Biochemist: A lone tyrosine sits on a strand in this glutamate-rich site on Immunity protein 51 from Isosphaeraceae. The binder is a nanobody, numbered sequentially along its chain.

The target, possibly a single domain, reads: MGGEAYFVAPDACPRRSVSDHVQQLTATGYPCREEADEWGHWVVFDGLESTLNFTVEEGVAVFATFEMAVMNDPPELFDAVERAFAEAGWETGPVEEG

The starting nanobody reads: QVQLQESGGGLVQPGGSLRLSCAASGSLDNTILLGWYRQDPGKGRELVALILGSGRTYYAGSVKGRFTISRDNAKNTVYLEMSSLKPEDTAVYYCNALIRQDDGRVVKFWGQGTQVTVSS

Folding the sequences together gives this model.
Amino acid sequence: MGGEAYFVAPDACPRRSVSDHVQQLTATGYPCREEADEWGHWVVFDGLESTLNFTVEEGVAVFATFEMAVMNDPPELFDAVERAFAEAGWETGPVEEG
Amino acid sequence: QVQLQESGGGLVQPGGSLRLSCAASGSLDNTILLGWYRQDPGKGRELVALILGSGRTYYAGSVKGRFTISRDNAKNTVYLEMSSLKPEDTAVYYCNALIRQDDGRVVKFWGQGTQVTVSS
Repeated sequence: MGGEAYFVAPDACPRRSVSDHVQQLTATGYPCREEADEWGHWVVFDGLESTLNFTVEEGVAVFATFEMAVMNDPPELFDAVERAFAEAGWETGPVEEG
Repeated sequence: QVQLQESGGGLVQPGGSLRLSCAASGSLDNTILLGWYRQDPGKGRELVALILGSGRTYYAGSVKGRFTISRDNAKNTVYLEMSSLKPEDTAVYYCNALIRQDDGRVVKFWGQGTQVTVSS
């Protein structure tokens, strides 16, 4: 069973790069790194299967989705990711398929 | 249940233009985001353009300056204006919406897709 969450930066939020988000997540105990391609900016967690995908406008992260590999990764990762975005003032929430 | 229906795809020559439309069967109020994605066979879906609930837009680097996303709330319709089309733009284009429901859940809806083929 997998999970998906969305994150949206309101216009009033401080401008942050994907690198800023990677630094924050790494500092919380989940080493990760950015991998950019034609699909945008992916963040992969060392030794884990969950992924974070950022939408970037002129160096600024404006939207992200998180795909949690609940069968393989510790559930604490989801909490850490959600907390990091919430503390940054982003709108967050789970996503269901319609 | 919102249903999304794309239209406007077709065959065009390189350098041509198309306008894609995505008609929603219900209200697009409380939309977190509306978007266009595209997909080549055997690959994942690529984000093409987004319009957030705030009105802010984003474009993939490969289409910036050539494509424009817009919405018409009175018609519950999202548009993608495509110009200066290249063979690399050939794909099935999907409309996508993340909509907050009355009970607070956020639900993702996809359209059926419309084919765009850019070829001489």

Structural biologist: Every structure and binding outcome here is computed rather than measured.

Biochemist: What do the binder mutations Q101R, R105Y and V106W do in CDR3?

Structural biologist: The starting design has no reliable placement, so its contacts are unknown. Predicted affinity increases, and this variant becomes the incumbent, the design we build on. R101 forms a salt bridge with target E96, and Y105 rests on target P94 and E96. W106 lies against target Y6, V8, E91, G93 and V95, pairing its backbone with target P94 and E96. The broad indole plausibly anchors the loop, though the mutations share the credit.

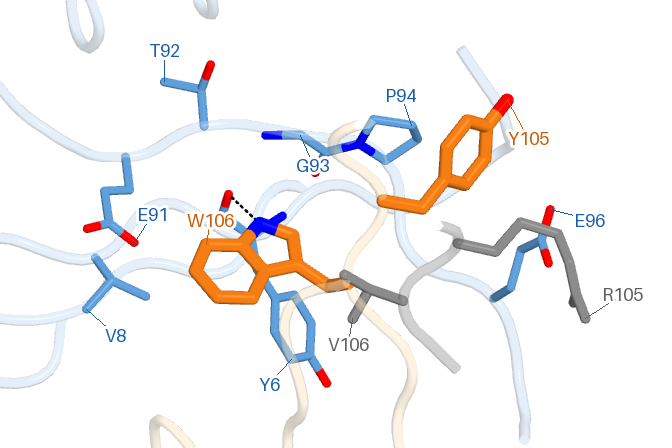
V106W and R105Y near target Y6, V8, P94 and E96, with old side chains gray, new ones orange and target residues blue. Dashes in these pictures mark polar contacts in a single prediction; only those that persist from model to model count as bonds in the text.

Biochemist: What about Y105R with W106I?

Structural biologist: These remove the rings lying on target P94 and Y6. The variant is far inferior by the score and has no dependable pose. Lost aromatic packing is a likely cause.

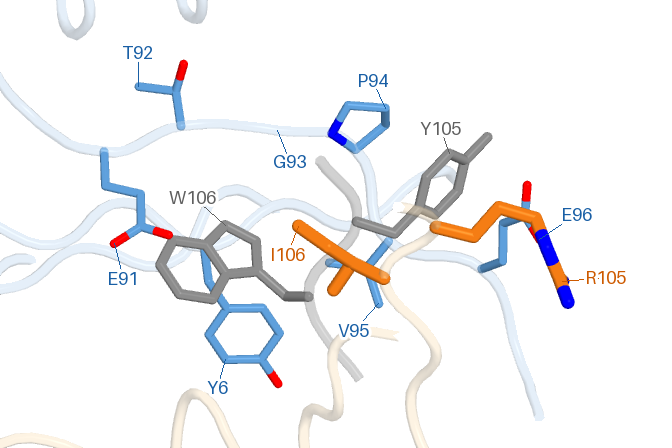
W106I and Y105R near target Y6, P94 and E96.

Biochemist: And V107Y with F109S?

Structural biologist: V107 grazes target E96, E97 and G98, while F109 leans on that glycine. The modelled interaction gets weaker, and the placement becomes uncertain. Either added bulk or the missing phenyl ring could be responsible.

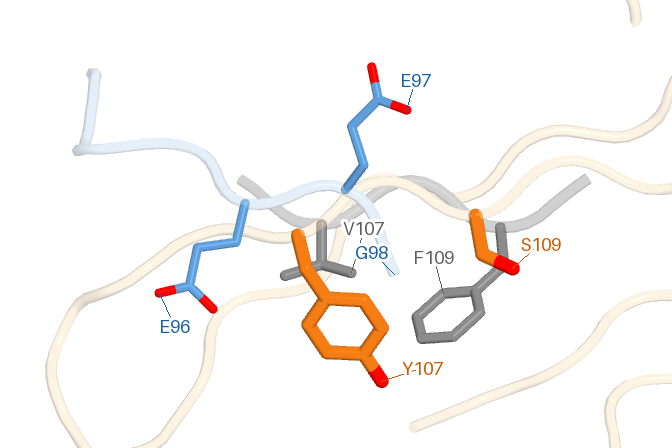
V107Y and F109S beside target E96, E97 and G98.

Biochemist: How do W106R and K108Y fare?

Structural biologist: W106 covers target Y6 and V8, while K108 makes salt bridges with target E4 and E97 and a hydrogen bond to target Y6. Predicted affinity decreases sharply, with no trustworthy pose. Tyrosine cannot supply lysine's charge, and arginine probably imitates the indole poorly.

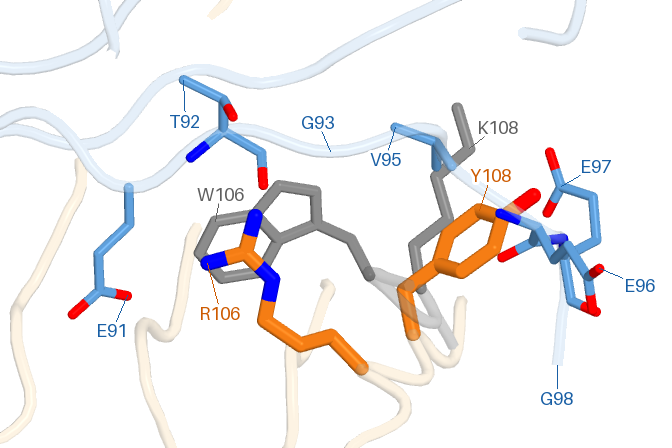
W106R and K108Y, laid onto the incumbent's pose, near target E91, V95 and E97.

Biochemist: What happens with Y58L and W106N?

Structural biologist: Y58, in CDR2, sits against target T55, E57 and V62, and W106 against the patch around target Y6. The pair is predicted to be harmful, and the docking is unresolved. A small polar asparagine may suit that patch badly, but its effect isn't isolated.

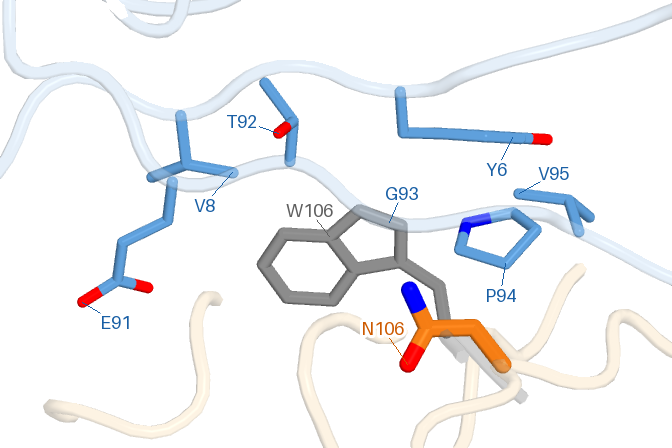
W106N near target Y6, V8 and V95.

Biochemist: And S54A, R101P and G104A together?

Structural biologist: S54 hydrogen-bonds to target D11, R101 pairs with target E96, and G104 brushes target T92 through P94. The modelled interaction gets much weaker, leaving no convincing arrangement. The new side chains cannot make those polar contacts, and proline might distort CDR3.

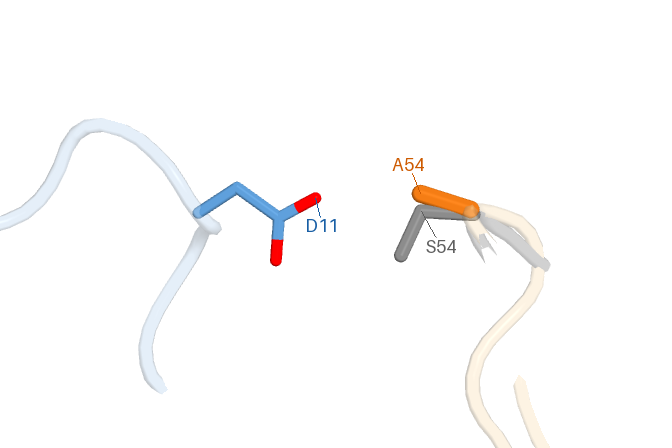
S54A, laid onto the incumbent's pose, beside target D11.

Biochemist: What comes of T57H with L98Y?

Structural biologist: T57 only skims target E57, and L98 rests against target Y6. By the score, this variant is far inferior, and it cannot be placed reliably. Perhaps tyrosine is too large for the leucine's space.

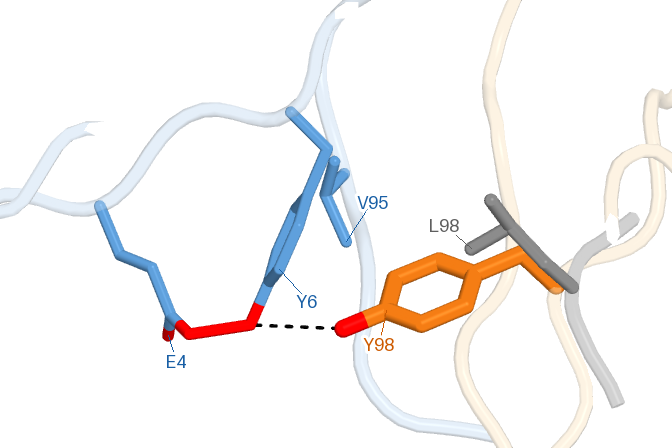
L98Y near target E4, Y6 and V95.

Biochemist: How about Y58P and V107I?

Structural biologist: Y58 contacts target T55, E57 and V62, while V107 grazes the target's C-terminus. The pair is predicted to be helpful and is carried forward. Both new residues keep the same partners, but binder R56 now meets target E57, and binder T57 gains a backbone hydrogen bond to it. Proline may hold CDR2 in a suitable shape, although isoleucine could contribute.

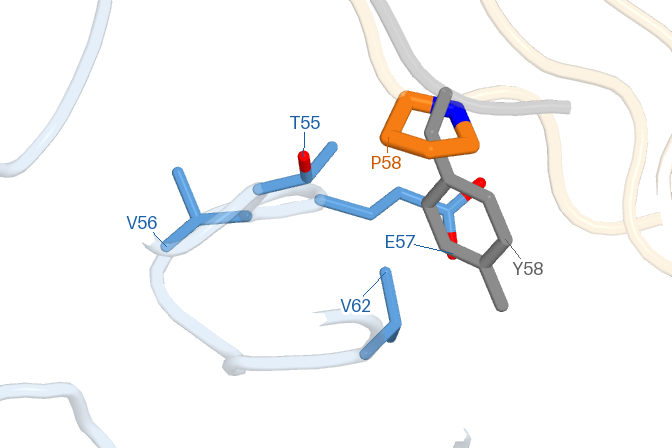
Y58P against target T55, E57 and V62.

Biochemist: What do S54N, R101K and G104P change?

Structural biologist: S54 bonds to target D11, R101 bridges to target E96, and G104 lightly touches the loop around target P94. Predicted affinity is about unchanged, so the incumbent stays. N54 and K101 preserve those polar contacts, and P104 settles on target P94, while binder R100 and W106 lose hydrogen bonds to the target backbone. Gains and losses may cancel.

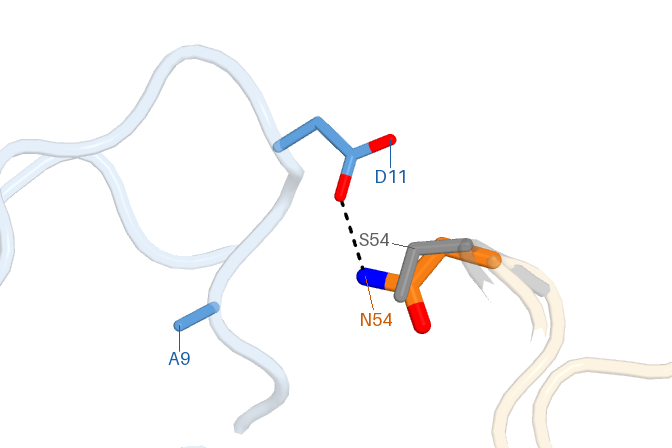
S54N near target A9 and D11.

Biochemist: And P58E with L98Y?

Structural biologist: P58 lies on target T55, E57 and V62, and L98 on target Y6. The combination is predicted to be very harmful, and no clear pose emerges. Glutamate may be repelled by target E57. Both variants containing L98Y fare badly, but neither tests it alone.

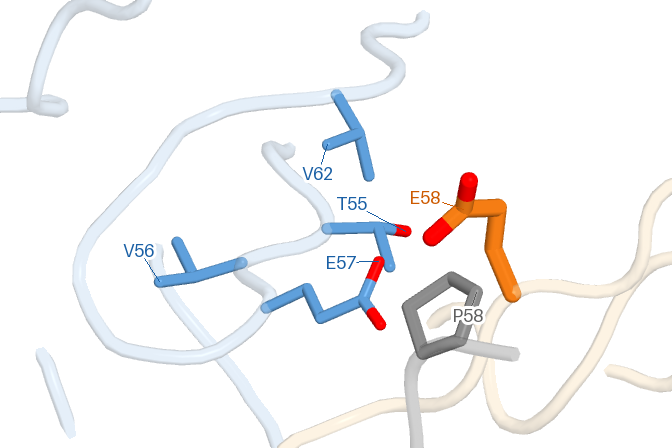
P58E near target T55, E57 and V62.

Biochemist: What about I32V and S54D?

Structural biologist: I32, in CDR1, hardly reaches target V8, and S54 hydrogen-bonds to target D11. The modelled interaction gets stronger, giving a new incumbent. V32 now packs against target V8, binder R56 bonds to the backbone of target A9, and binder K64 forms a salt bridge with target E58. D54 puts a like charge beside target D11, so the gain may come despite that pairing.

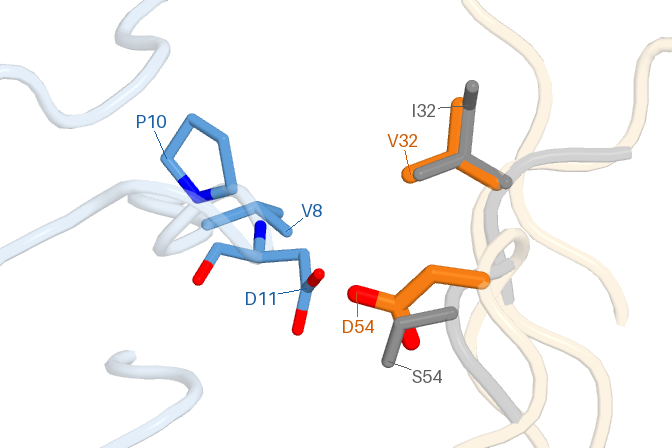
S54D and I32V near target V8, P10 and D11.

Biochemist: How does L52G with Y105T compare?

Structural biologist: L52 touches target V62, and Y105 spans target P94 and E96. Predicted affinity decreases. G52 makes no lasting contact, T105 keeps only target P94, and binder V32 loses its packing on target V8. Both replacements probably leave too little side chain to cover the surface.

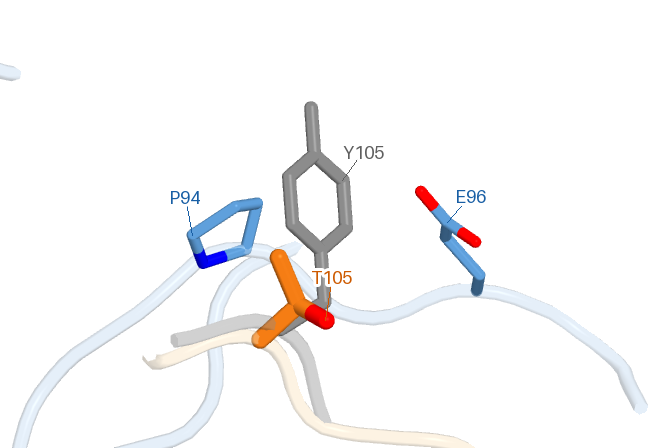
Y105T beside target P94 and E96.

Biochemist: And W106T with K108Q?

Structural biologist: W106 spreads from target Y6 and V8 to E91, and K108 pairs with target E4 and E97. This variant is far inferior by the score. Backbone pairing survives, but T106 packs only against target Y6, and Q108 offers target E97 a hydrogen bond in place of the salt bridges. Backbone pairing apparently cannot make up for lost area and charge.

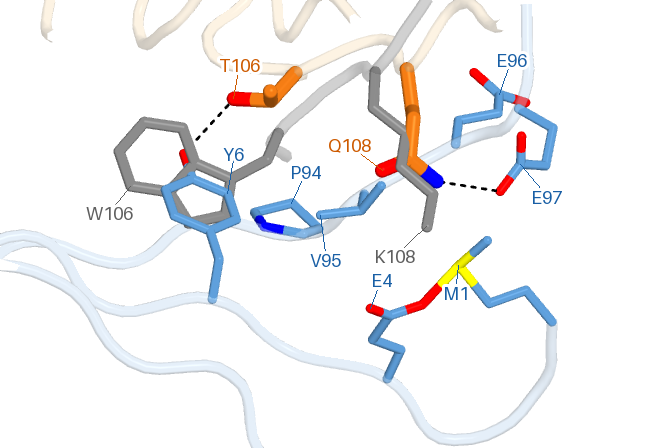
W106T and K108Q near target E4, Y6 and E97.

Biochemist: What follows from D54E, P58L and Y59L?

Structural biologist: D54 adjoins target D11, P58 rests on target T55, E57 and V62, and Y59 grazes target V56. Predicted affinity decreases steeply. L58 keeps proline's partners, E54 still faces a like charge, and L59 has no steady contact. Binder V32, T57 and K64 lose their links to target V8, E57 and E58, respectively, suggesting that CDR2 sits differently.

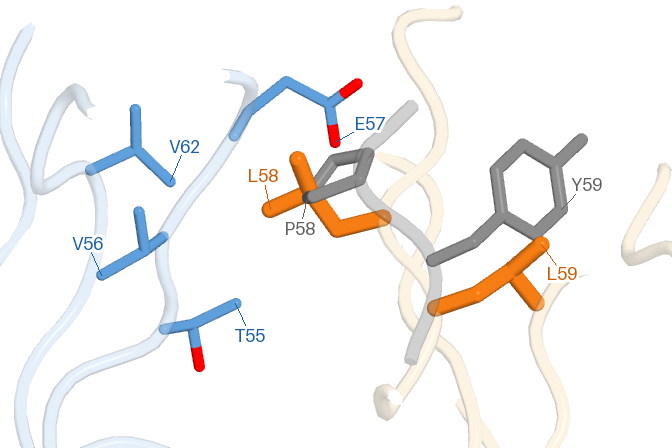
P58L and Y59L near target T55, V56, E57 and V62.

Biochemist: What about L33A and L50M?

Structural biologist: L33 presses on target F63, which L50 scarcely reaches. The variant is superior by the score and becomes the incumbent. M50 takes over that packing as A33 recedes. Binder L52 gains target V8, and framework G61 and S62 make backbone hydrogen bonds with target E38. Alanine may leave room for flexible methionine to fit against the ring.

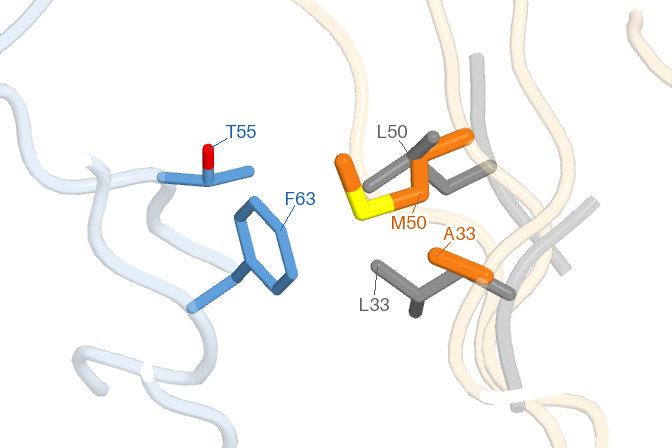
L50M and L33A near target T55 and F63.

Biochemist: And A33L with Y105F?

Structural biologist: A33 just brushes target F63, and Y105 lies on target P94 and E96. The modelled interaction gets weaker. F105 keeps those partners and L33 regains target F63, but binder L52, V63 and L98 lose packing on target V8, W39 and F63, respectively. Leucine's bulk may shift the interface, though the missing hydroxyl could also matter.

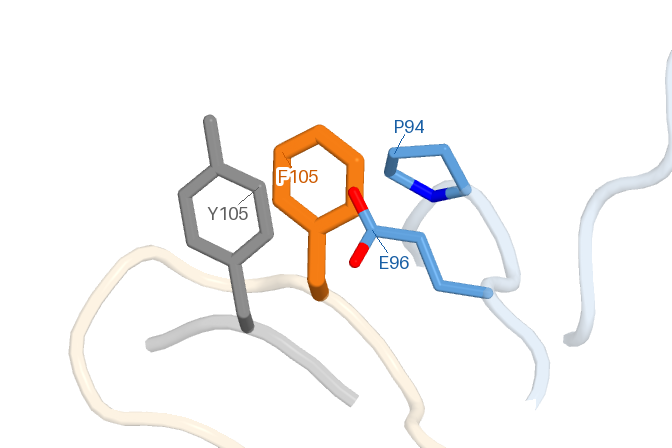
Y105F beside target P94 and E96.

Biochemist: How do D54S and W106V turn out?

Structural biologist: D54 is near target D11, and W106 covers target Y6, V8 and E91 through G93. They are predicted to be very harmful together. S54 hardly touches target D11, and the V106 side chain reaches only target Y6. Losing the indole probably outweighs any relief from repulsion.

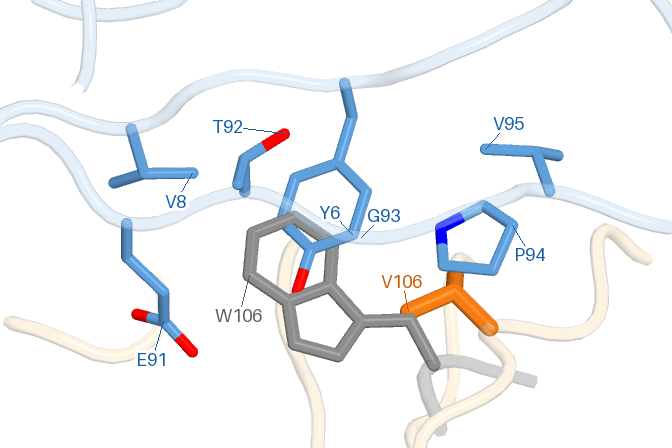
W106V near target Y6, V8 and E91.

Biochemist: What about Y105L and W106M?

Structural biologist: Y105 rests on target P94 and E96, and W106 on the patch around target Y6. The modelled interaction gets far weaker. L105 retains its partners, but M106 lies on target T92 and V95, and binder R101 loses its salt bridge. Hydrophobicity without the flat rings seems insufficient.

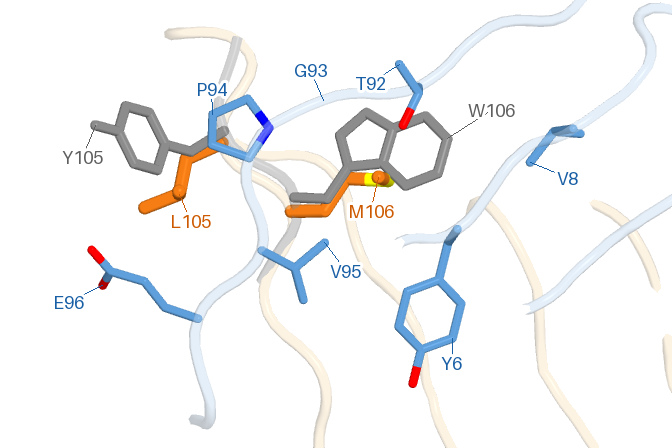
W106M and Y105L near target Y6, T92, P94 and V95.

Biochemist: And M50Y, G104T and I107H?

Structural biologist: M50 contacts target F63, G104 skims target G93 and P94, and I107 grazes target E96 through G98. Predicted affinity decreases greatly. Y50 and T104 keep similar contacts, while H107 settles on target E96 and binder R101 loses its salt bridge there. Histidine may displace the arginine, or tyrosine may shift CDR2.

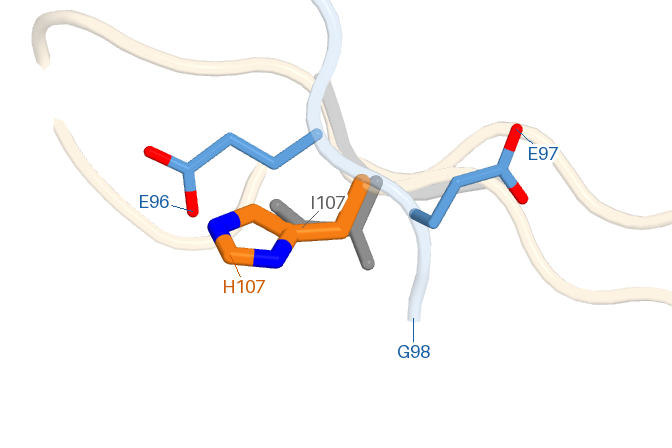
I107H beside target E96, E97 and G98.

Biochemist: Which design is best overall?

Structural biologist: The incumbent carrying I32V, L33A, L50M, S54D, Y58P, Q101R, R105Y, V106W and V107I. It is far superior to the start by the score, and its predicted interface is confident.

Its sequence is: QVQLQESGGGLVQPGGSLRLSCAASGSLDNTVALGWYRQDPGKGRELVAMILGDGRTPYAGSVKGRFTISRDNAKNTVYLEMSSLKPEDTAVYYCNALIRRDDGYWIKFWGQGTQVTVSS

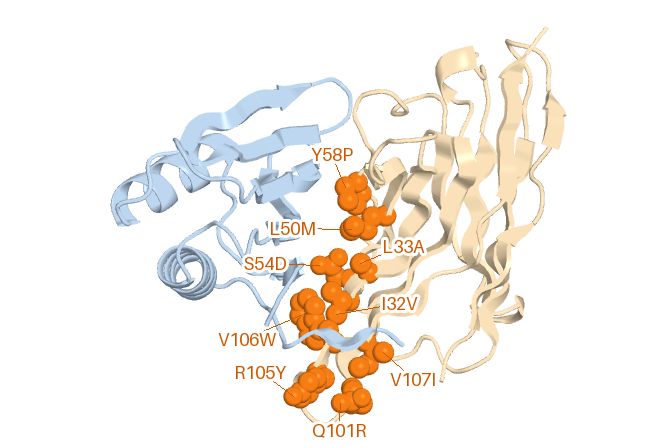
The whole final complex, target pale blue and binder pale orange, with side chains that differ from the start as orange spheres.

Biochemist: So what does this target want from a binder?

Structural biologist: The predictions favor a CDR3 that pairs its backbone with target P94, E96 and G98 and lays W106 across target Y6 and V8. Every variant replacing that tryptophan fares worse, though always alongside another mutation. Around it, they favor Y105 on target P94, L98 on target Y6, and positive charges facing the glutamates: binder R100 with target E91, binder R101 with target E96, and binder K108 with target E4 and E97.

Elsewhere, the preferred binder has modest hydrophobic side chains: V32 and L52 at target V8, P58 at target T55 and V62, and M50 at target F63, accompanied by a small A33. Its framework meets target E38 and W39, and binder position 54 accepts serine, asparagine or aspartate.

Because the mutations come in groups, the cautions are inferences. The predictions argue against shrinking binder residues 52, 105 or 106, removing the charge at 108, placing an acid at 58, or introducing bulky rings at 50, 98 or 107.